Reading the interface of a minibinder against a DUF2237 domain-containing protein

The binder covers a surface of the target, a DUF2237 domain-containing protein, that is built largely from loops, with contributions from helices and strands. Leucines and aromatic rings lie there among glutamates, arginines and glycines. The binder is a 64-residue miniprotein with three helices. All structures and outcomes here are model predictions, and experiments might show something different.

Target sequence: MSDDHDDRNVRGEPLSPCCSEPPTGYLRDGCCRHVEEDLGRHEVCAVVTQEFLEYSREQGNDLVTPRPELEFPGLHPGDRWCLCIGRWLEAKEEGVAPPVDLSATNEAVLETVEMETLEAYAAED

Starting binder sequence: NFDIDKYDPESEKDVDLFLKEVFEKYDEPSEFKKQNKILEEMIEKAVKKGRYDLAKKVHRNLIQ

This is the structural model for those sequences.
Amino acid sequence: MSDDHDDRNVRGEPLSPCCSEPPTGYLRDGCCRHVEEDLGRHEVCAVVTQEFLEYSREQGNDLVTPRPELEFPGLHPGDRWCLCIGRWLEAKEEGVAPPVDLSATNEAVLETVEMETLEAYAAED
Amino acid sequence: NFDIDKYDPESEKDVDLFLKEVFEKYDEPSEFKKQNKILEEMIEKAVKKGRYDLAKKVHRNLIQ
């Protein structure tokens, strides 16, 4: 059983926060944690770009429109968000994957995506 | 064909069951758009009933 406070990033280090304002992640605690109930696996900390946001909206993943009753302010280019692994891969296949904050991306992603691939998209921080 | 009307948007138990059944039915990446459309429909229903707590619960489960 995975210990929640012991999530590690893809480098094997303690998982860094992705974004606390607005709080991202399945638990909305700012971290891209691996949670068994999270079937979408919101585990890739992406630095969203305008190109990704536009593409993603077209794919039924509207991260731009504010939803104040849901406490979701809408994302802008440069914001960080815990994306589902499948959404990041979908964008990659179309050549529009956003950069990834490796320190804030869960090691569980390595079950599906090679480290070499993630490193090619590493965000400059 | 998913029957959203059998779930009460004001019932946390029904919302929990709804989420389980959506993810069991739409378990492939090719169906993300359809899955999120059904999730958005429940969000709308919960919001219209003033159950923002349940709407937020469903929102966390969007394939984002």

At the start, the binder's first helix touches target L39, its second meets target Q59, R67, G86 and R87, and its third runs past target Y26, R28 and E69 to F72. Each candidate edits the binder, working from the best design so far.

What happens with Y52H, K56R and I63V, where Y52 rests on target E69, K56 lies against target L70 and forms a salt bridge with E71, and I63 grazes target N61 and C84? Predicted binding is stronger, and all three edits are carried forward. H52 stays on E69, R56 keeps the lysine's contacts and adds a hydrogen bond to the E69 backbone, and V63 settles against target L63 and F72. Arginine's extra donors or the valine's fit may help, but their effects cannot be separated.

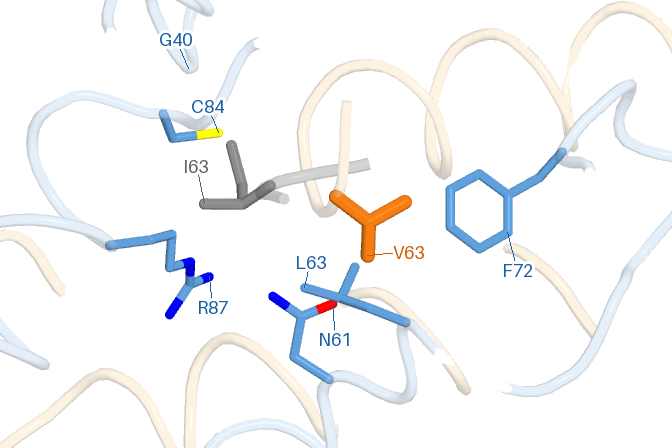
I63V near target N61, L63, F72 and C84, with the old side chain gray, the new one orange and target residues blue. The close-ups each come from a single predicted structure, whose polar contacts are dashed; the discussion ignores those that don't recur across predictions.

How do F32P, D53A and V63L fare, when F32 covers target G86, R87 and E90, D53 has no lasting target contact, and V63 touches target L63 and F72? Computed binding goes down. P32 reaches only R87, A53 stays clear, and binder L63 meets target C84 and R87. Binder Q35 and N36 lose hydrogen bonds, so proline may unsettle the second helix, although no edit is isolated.

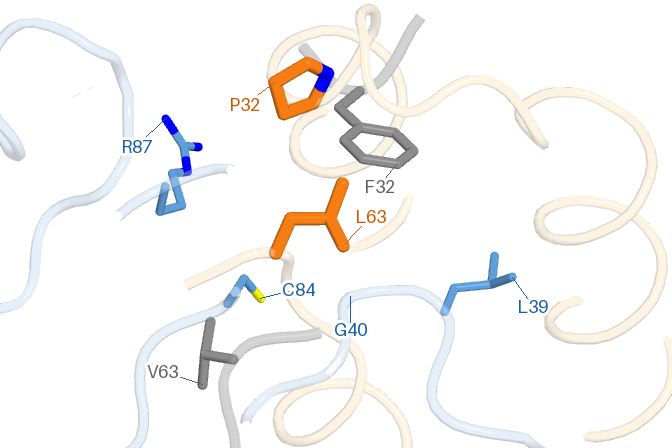
V63L and F32P near target C84 and R87, with the old binder laid onto the new pose.

What does A55V do at a third-helix alanine that only brushes target L70? It is predicted to destabilize the complex greatly. Valine presses against L70, but binder Q35, N36 and R56 lose hydrogen bonds to target R87, Q59 and E69, respectively. The branched side chain may shift the binder's seating.

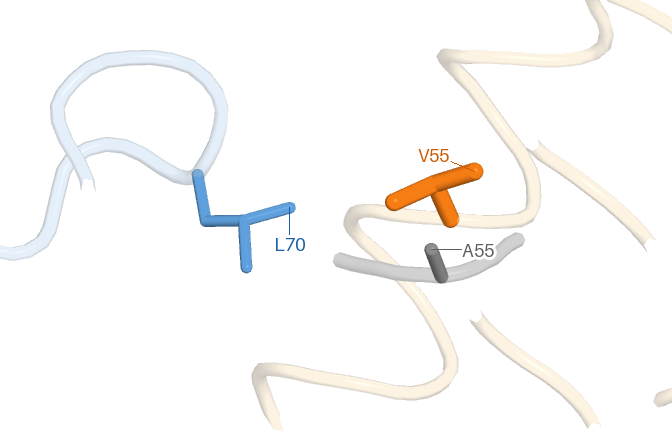
A55V beside target L70.

What comes of R60E, N61M and Q64F, given that R60 lies along target Y26 and R28, binder N61 hydrogen-bonds to the target L39 backbone, and Q64 touches target R28 and W81? The predicted effect is negative. E60 forms a salt bridge with R28, M61 leans on L39, and F64 contacts target R28, H42 and W81. These contacts may not repay the lost hydrogen bonds to the Y26 and L39 backbones.

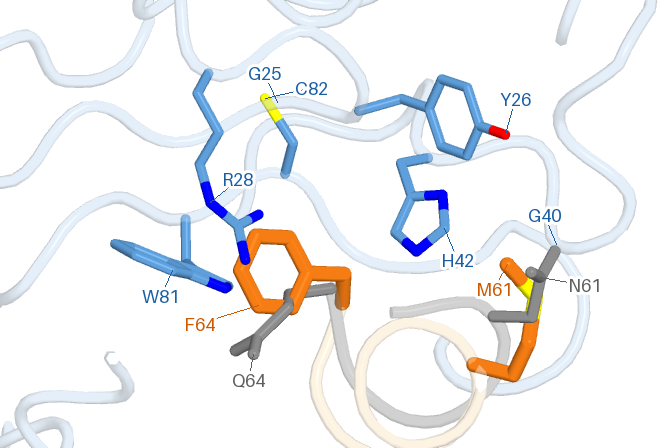
Q64F and N61M near target Y26, R28, H42 and W81.

What if K33I, A55V and R60G replace the residues beside target Q59, L70, and Y26 and R28, respectively? Predicted binding is much weaker, and the binder cannot be placed reliably. A55V is already unfavorable alone, and glycine probably adds to the cost by removing the arginine side chain and loosening the helix.

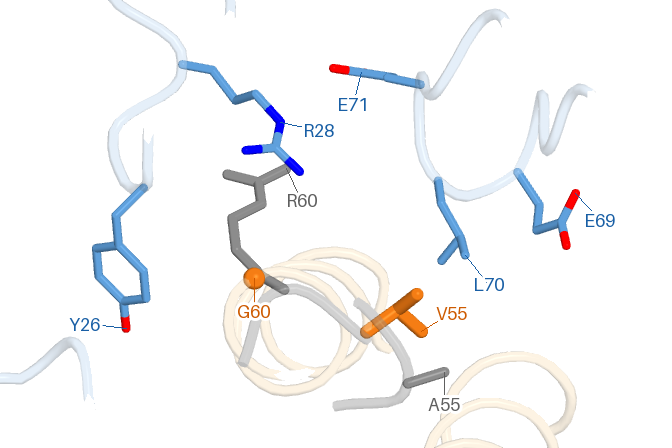
R60G and A55V with target Y26, R28 and L70.

How does H59R affect a third-helix site where histidine sits against target L70 and F72? Computed binding goes down sharply. No dependable bound arrangement emerges, so the new contacts are unknown. A long, charged side chain plausibly suits this nonpolar patch less well than a compact ring.

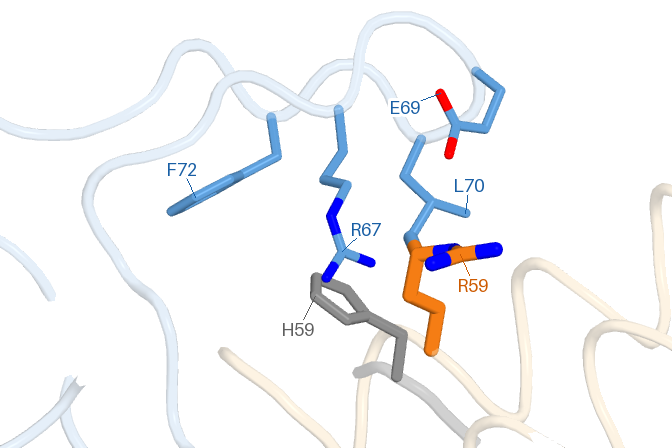
H59R with target R67, L70 and F72.

What follows from F32D, K33V and N61S, which alter the ring on target G86, R87 and E90, the lysine on target Q59, and the asparagine bonded to target L39? Predicted binding is reduced. Neither D32 nor V33 holds a steady contact, S61 just grazes target Y26 and H42, and binder Q35 and N36 lose their hydrogen bonds. Loss of the second helix's grip is a likely cause.

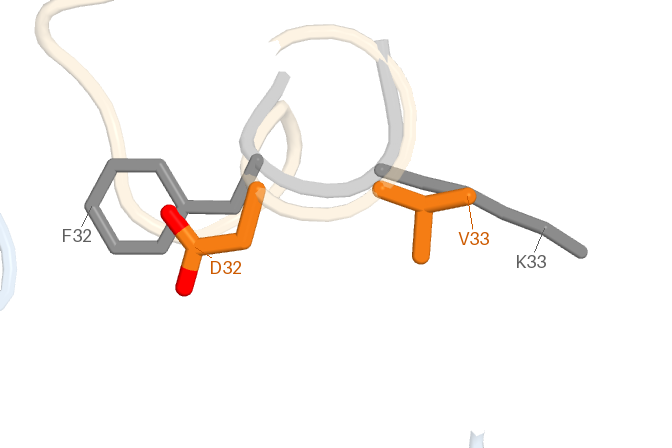
F32D and K33V, with the old binder laid onto the new pose and no target residue near enough to draw.

And N36Q, H59R and L62W, where N36 hydrogen-bonds to target R87 and the Q59 backbone, H59 meets target L70 and F72, and L62 touches target N61? The predicted effect is strongly negative, with no trustworthy placement of the binder. H59R does the same alone, so little can be inferred about its companions.

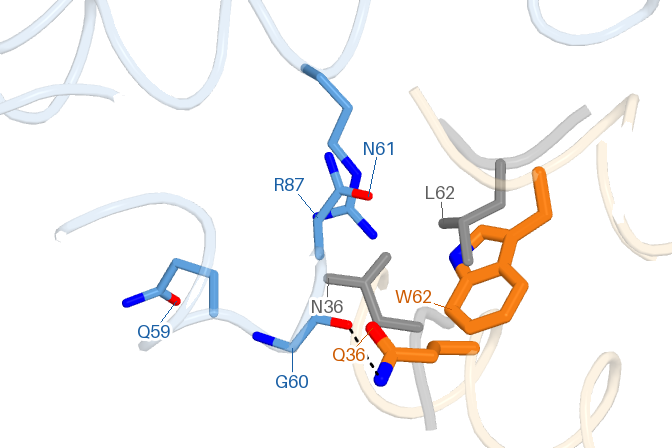
N36Q and L62W with target Q59, G60, N61 and R87.

What do F23W, I43F and R56V bring, when F23 touches target L39, I43 skims target R67 and L70, and R56 engages target E69, L70 and E71? Predicted binding is far weaker. W23 covers target L39 and G40 and F43 reaches L70, but V56 has no steady partner. Losing the arginine's salt bridge and hydrogen bond may matter, as may the added bulk elsewhere.

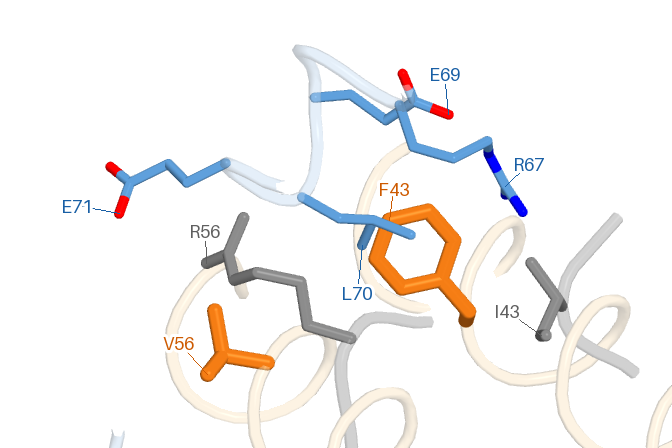
R56V and I43F near target R67, E69, L70 and E71.

What does R60E do alone, replacing an arginine that hydrogen-bonds to the target Y26 backbone and lies against Y26 and the like-charged R28? It is predicted to destabilize the complex. Glutamate forms a salt bridge with R28 but gives up Y26, and binder R56 loses its bond to the target E69 backbone. Arginine's reach and hydrogen bonding apparently outweigh the nearby repulsion.

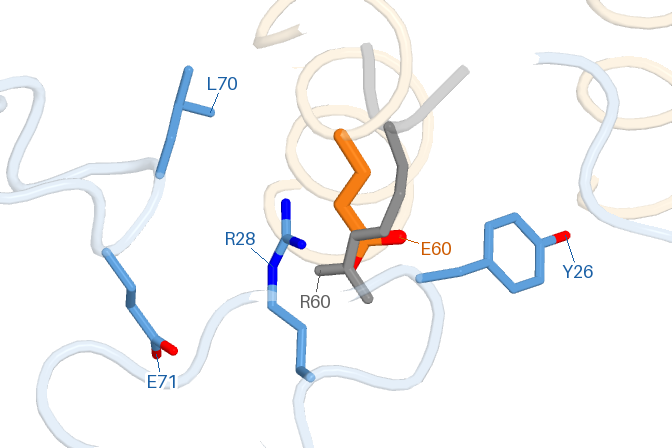
R60E near target Y26 and R28.

How does N36H fare, where the second-helix asparagine rests on target G60 and links the target Q59 backbone to R87? Computed binding goes down. Histidine stays on G60 and bonds to its backbone, but the original links vanish, along with binder Q35's bond to R87. The small amide seems better matched to these polar partners.

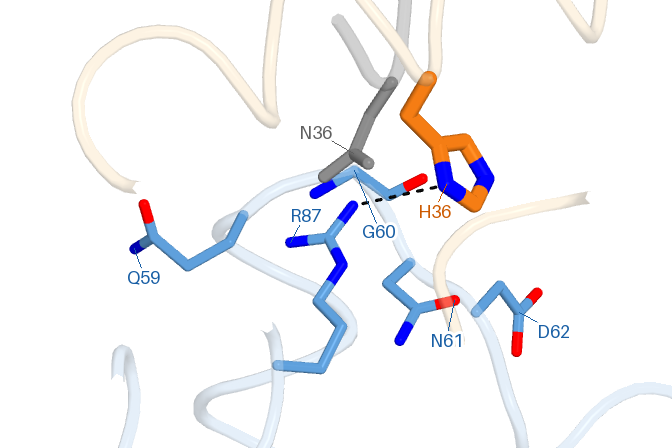
N36H among target Q59, G60 and R87.

What about L62F, at the end of the third helix, where leucine touches target N61? Predicted binding is improved, and the edit is kept. Phenylalanine rests on the same residue, while binder P29 gains contact with target E93. The flat ring may offer a broader packing surface, though the contacts do not clearly explain the gain.

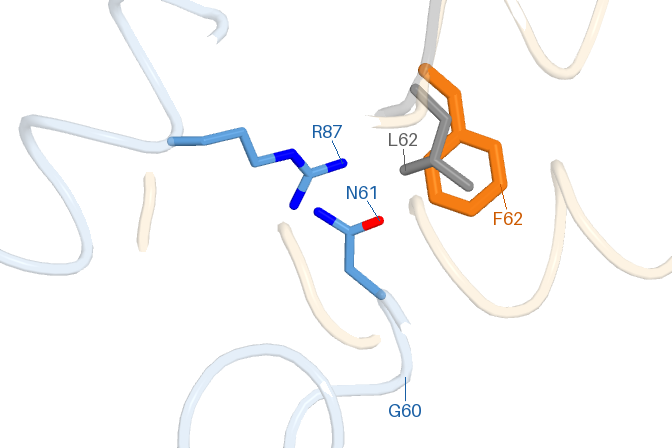
L62F near target G60, N61 and R87.

What happens with N36L, when the asparagine bonds to target Q59 and R87 and now touches both G60 and N61 of the target? Predicted binding is weaker. Leucine fits against target G60, N61 and R87, but its side chain cannot form hydrogen bonds. Similar size appears insufficient without the amide's chemistry.

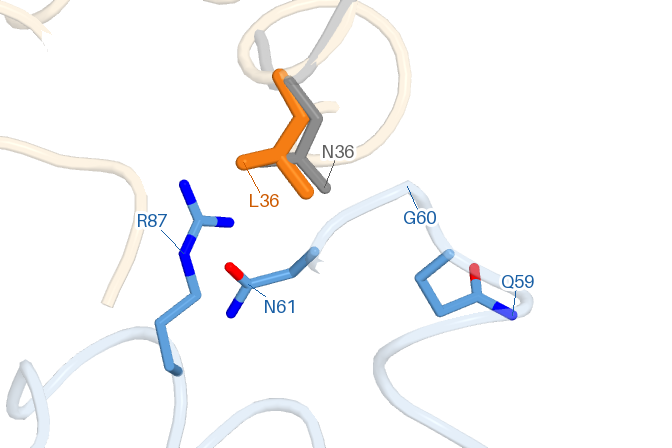
N36L among target Q59, G60, N61 and R87.

What is the effect of H59Q on the site facing target L70 and F72? The predicted effect is negative. Glutamine keeps L70 but loses F72, which suggests that the histidine ring spans this patch better than a flexible chain does.

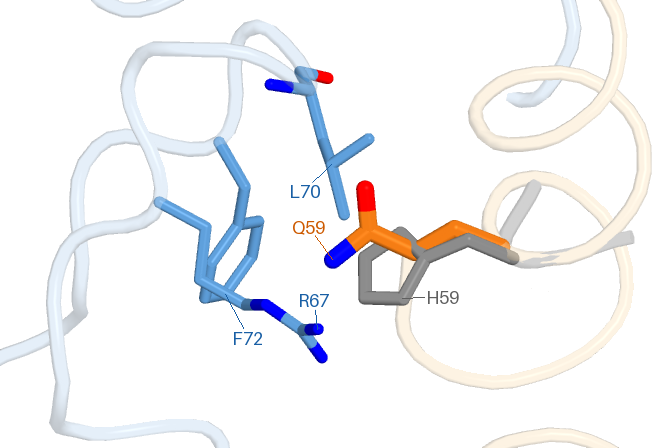
H59Q beside target L70 and F72.

How do F32L, R56W and R60L fare, with F32 on target G86, R87 and E90, R56 on target E69 to E71, and R60 on target Y26, R28 and now E71? Predicted binding is greatly reduced, and the bound position is too uncertain to describe. Removing both arginines beside an acidic loop is a plausible cause, though the lost ring may contribute.

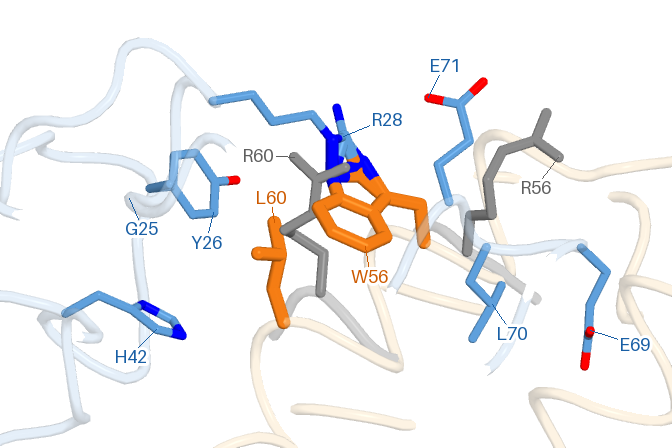
R60L and R56W with target Y26, R28, E69 and E71.

What of R56M, R60K and Q64E, where R56 bonds to the target E69 backbone, R60 engages target Y26, R28 and E71, and Q64 nestles among target H42, F72, W81 and L83? Computed binding goes down steeply. M56 packs against target L70 and E71 without the hydrogen bond, K60 keeps Y26 but loses the E71 salt bridge, and E64 pairs with R28. A less positive binder may suit the acidic loop poorly, but no single edit can be blamed.

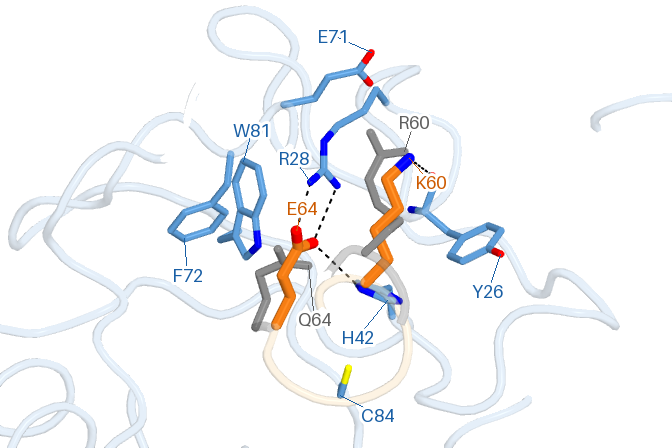
Q64E and R60K near target Y26, R28, H42 and E71.

What does V63L do alone in the binder's tail, where valine touches target L63 and F72 and its backbone bonds to target H42? It is predicted to stabilize the complex and is carried forward. The leucine lies against target N61 and bonds to it through its own backbone. Binder N61 and F62 gain backbone hydrogen bonds to target G40 and R87, respectively, so a reseated tail may explain the gain. The earlier candidate containing V63L also carries F32P and D53A and lacks F62, a reminder that a group's outcome need not apply to each member.

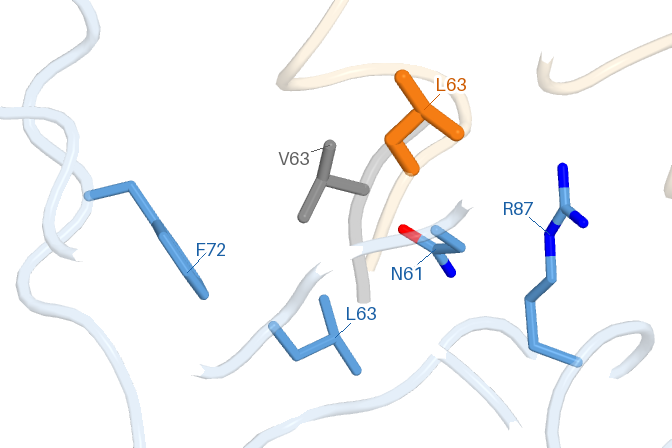
V63L near target N61, L63, F72 and R87.

How does H52S play out, where histidine touches and hydrogen-bonds to target E69? Predicted binding is essentially unchanged, and the best design so far keeps H52. Serine only skims target E69 and L70, suggesting that the histidine's contact adds little.

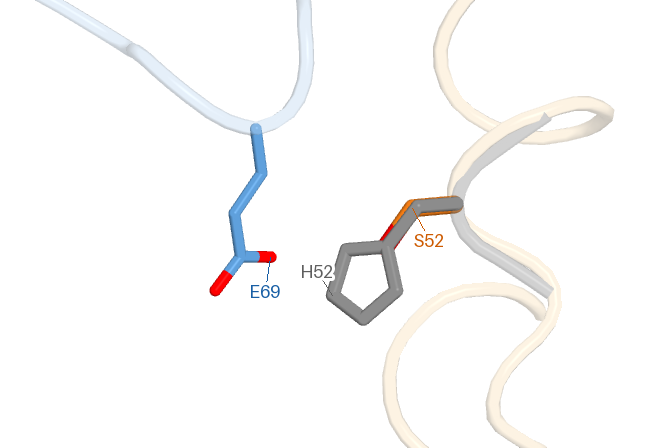
H52S beside target E69.

What comes of R60V, given the arginine's contacts with target Y26 and R28 and its salt bridge with E71? Predicted binding is reduced. Valine still touches Y26, and its backbone still bonds to target H42. It is probably too short and nonpolar to replace the Y26 hydrogen bond and the salt bridge.

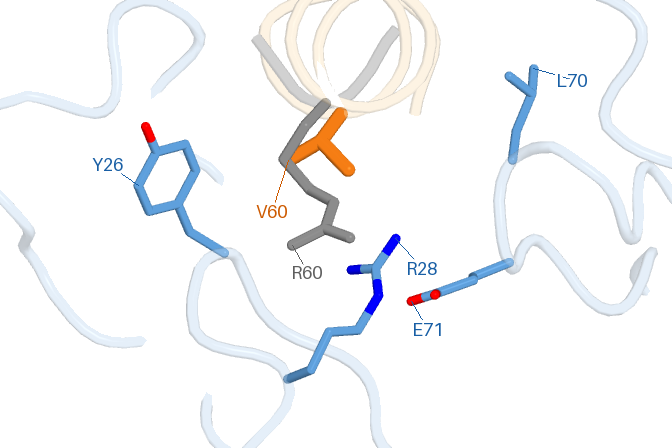
R60V near target Y26, R28 and E71.

The best design overall carries Y52H, K56R, L62F and I63L, the last by way of valine. Its predicted binding is much stronger than the start's, and its interface is modelled with confidence.

Final binder sequence: NFDIDKYDPESEKDVDLFLKEVFEKYDEPSEFKKQNKILEEMIEKAVKKGRHDLARKVHRNFLQ

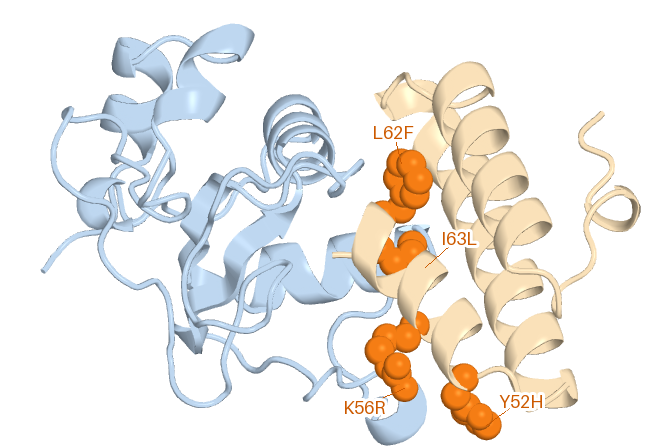
The whole final complex, with the target pale blue, the binder pale orange and side chains that differ from the start as orange spheres.

On the binder's third helix, the predictions favor arginines at 56 and 60, which reach target backbone groups and E71, and histidine at 59 against target L70 and F72. On the second helix they favor asparagine at 36, bonded to target Q59 and R87, with binder Q35 also bonding to R87 and binder E40 pairing with target R67. Phenylalanine at 32 looks useful, although its support, like that for R56, comes only from combined edits. Near the tail they favor phenylalanine at 62 and leucine at 63, with the binder's backbone hydrogen-bonded to the target. Position 52 tolerates serine.

The predictions disfavor enlarging binder A55 to valine, replacing the ring at 59 with arginine or glutamine, and exchanging the amide at 36 for leucine or histidine. They also disfavor shortening R60, even to a glutamate that pairs with target R28: a new contact may be worth less than the ones it displaces.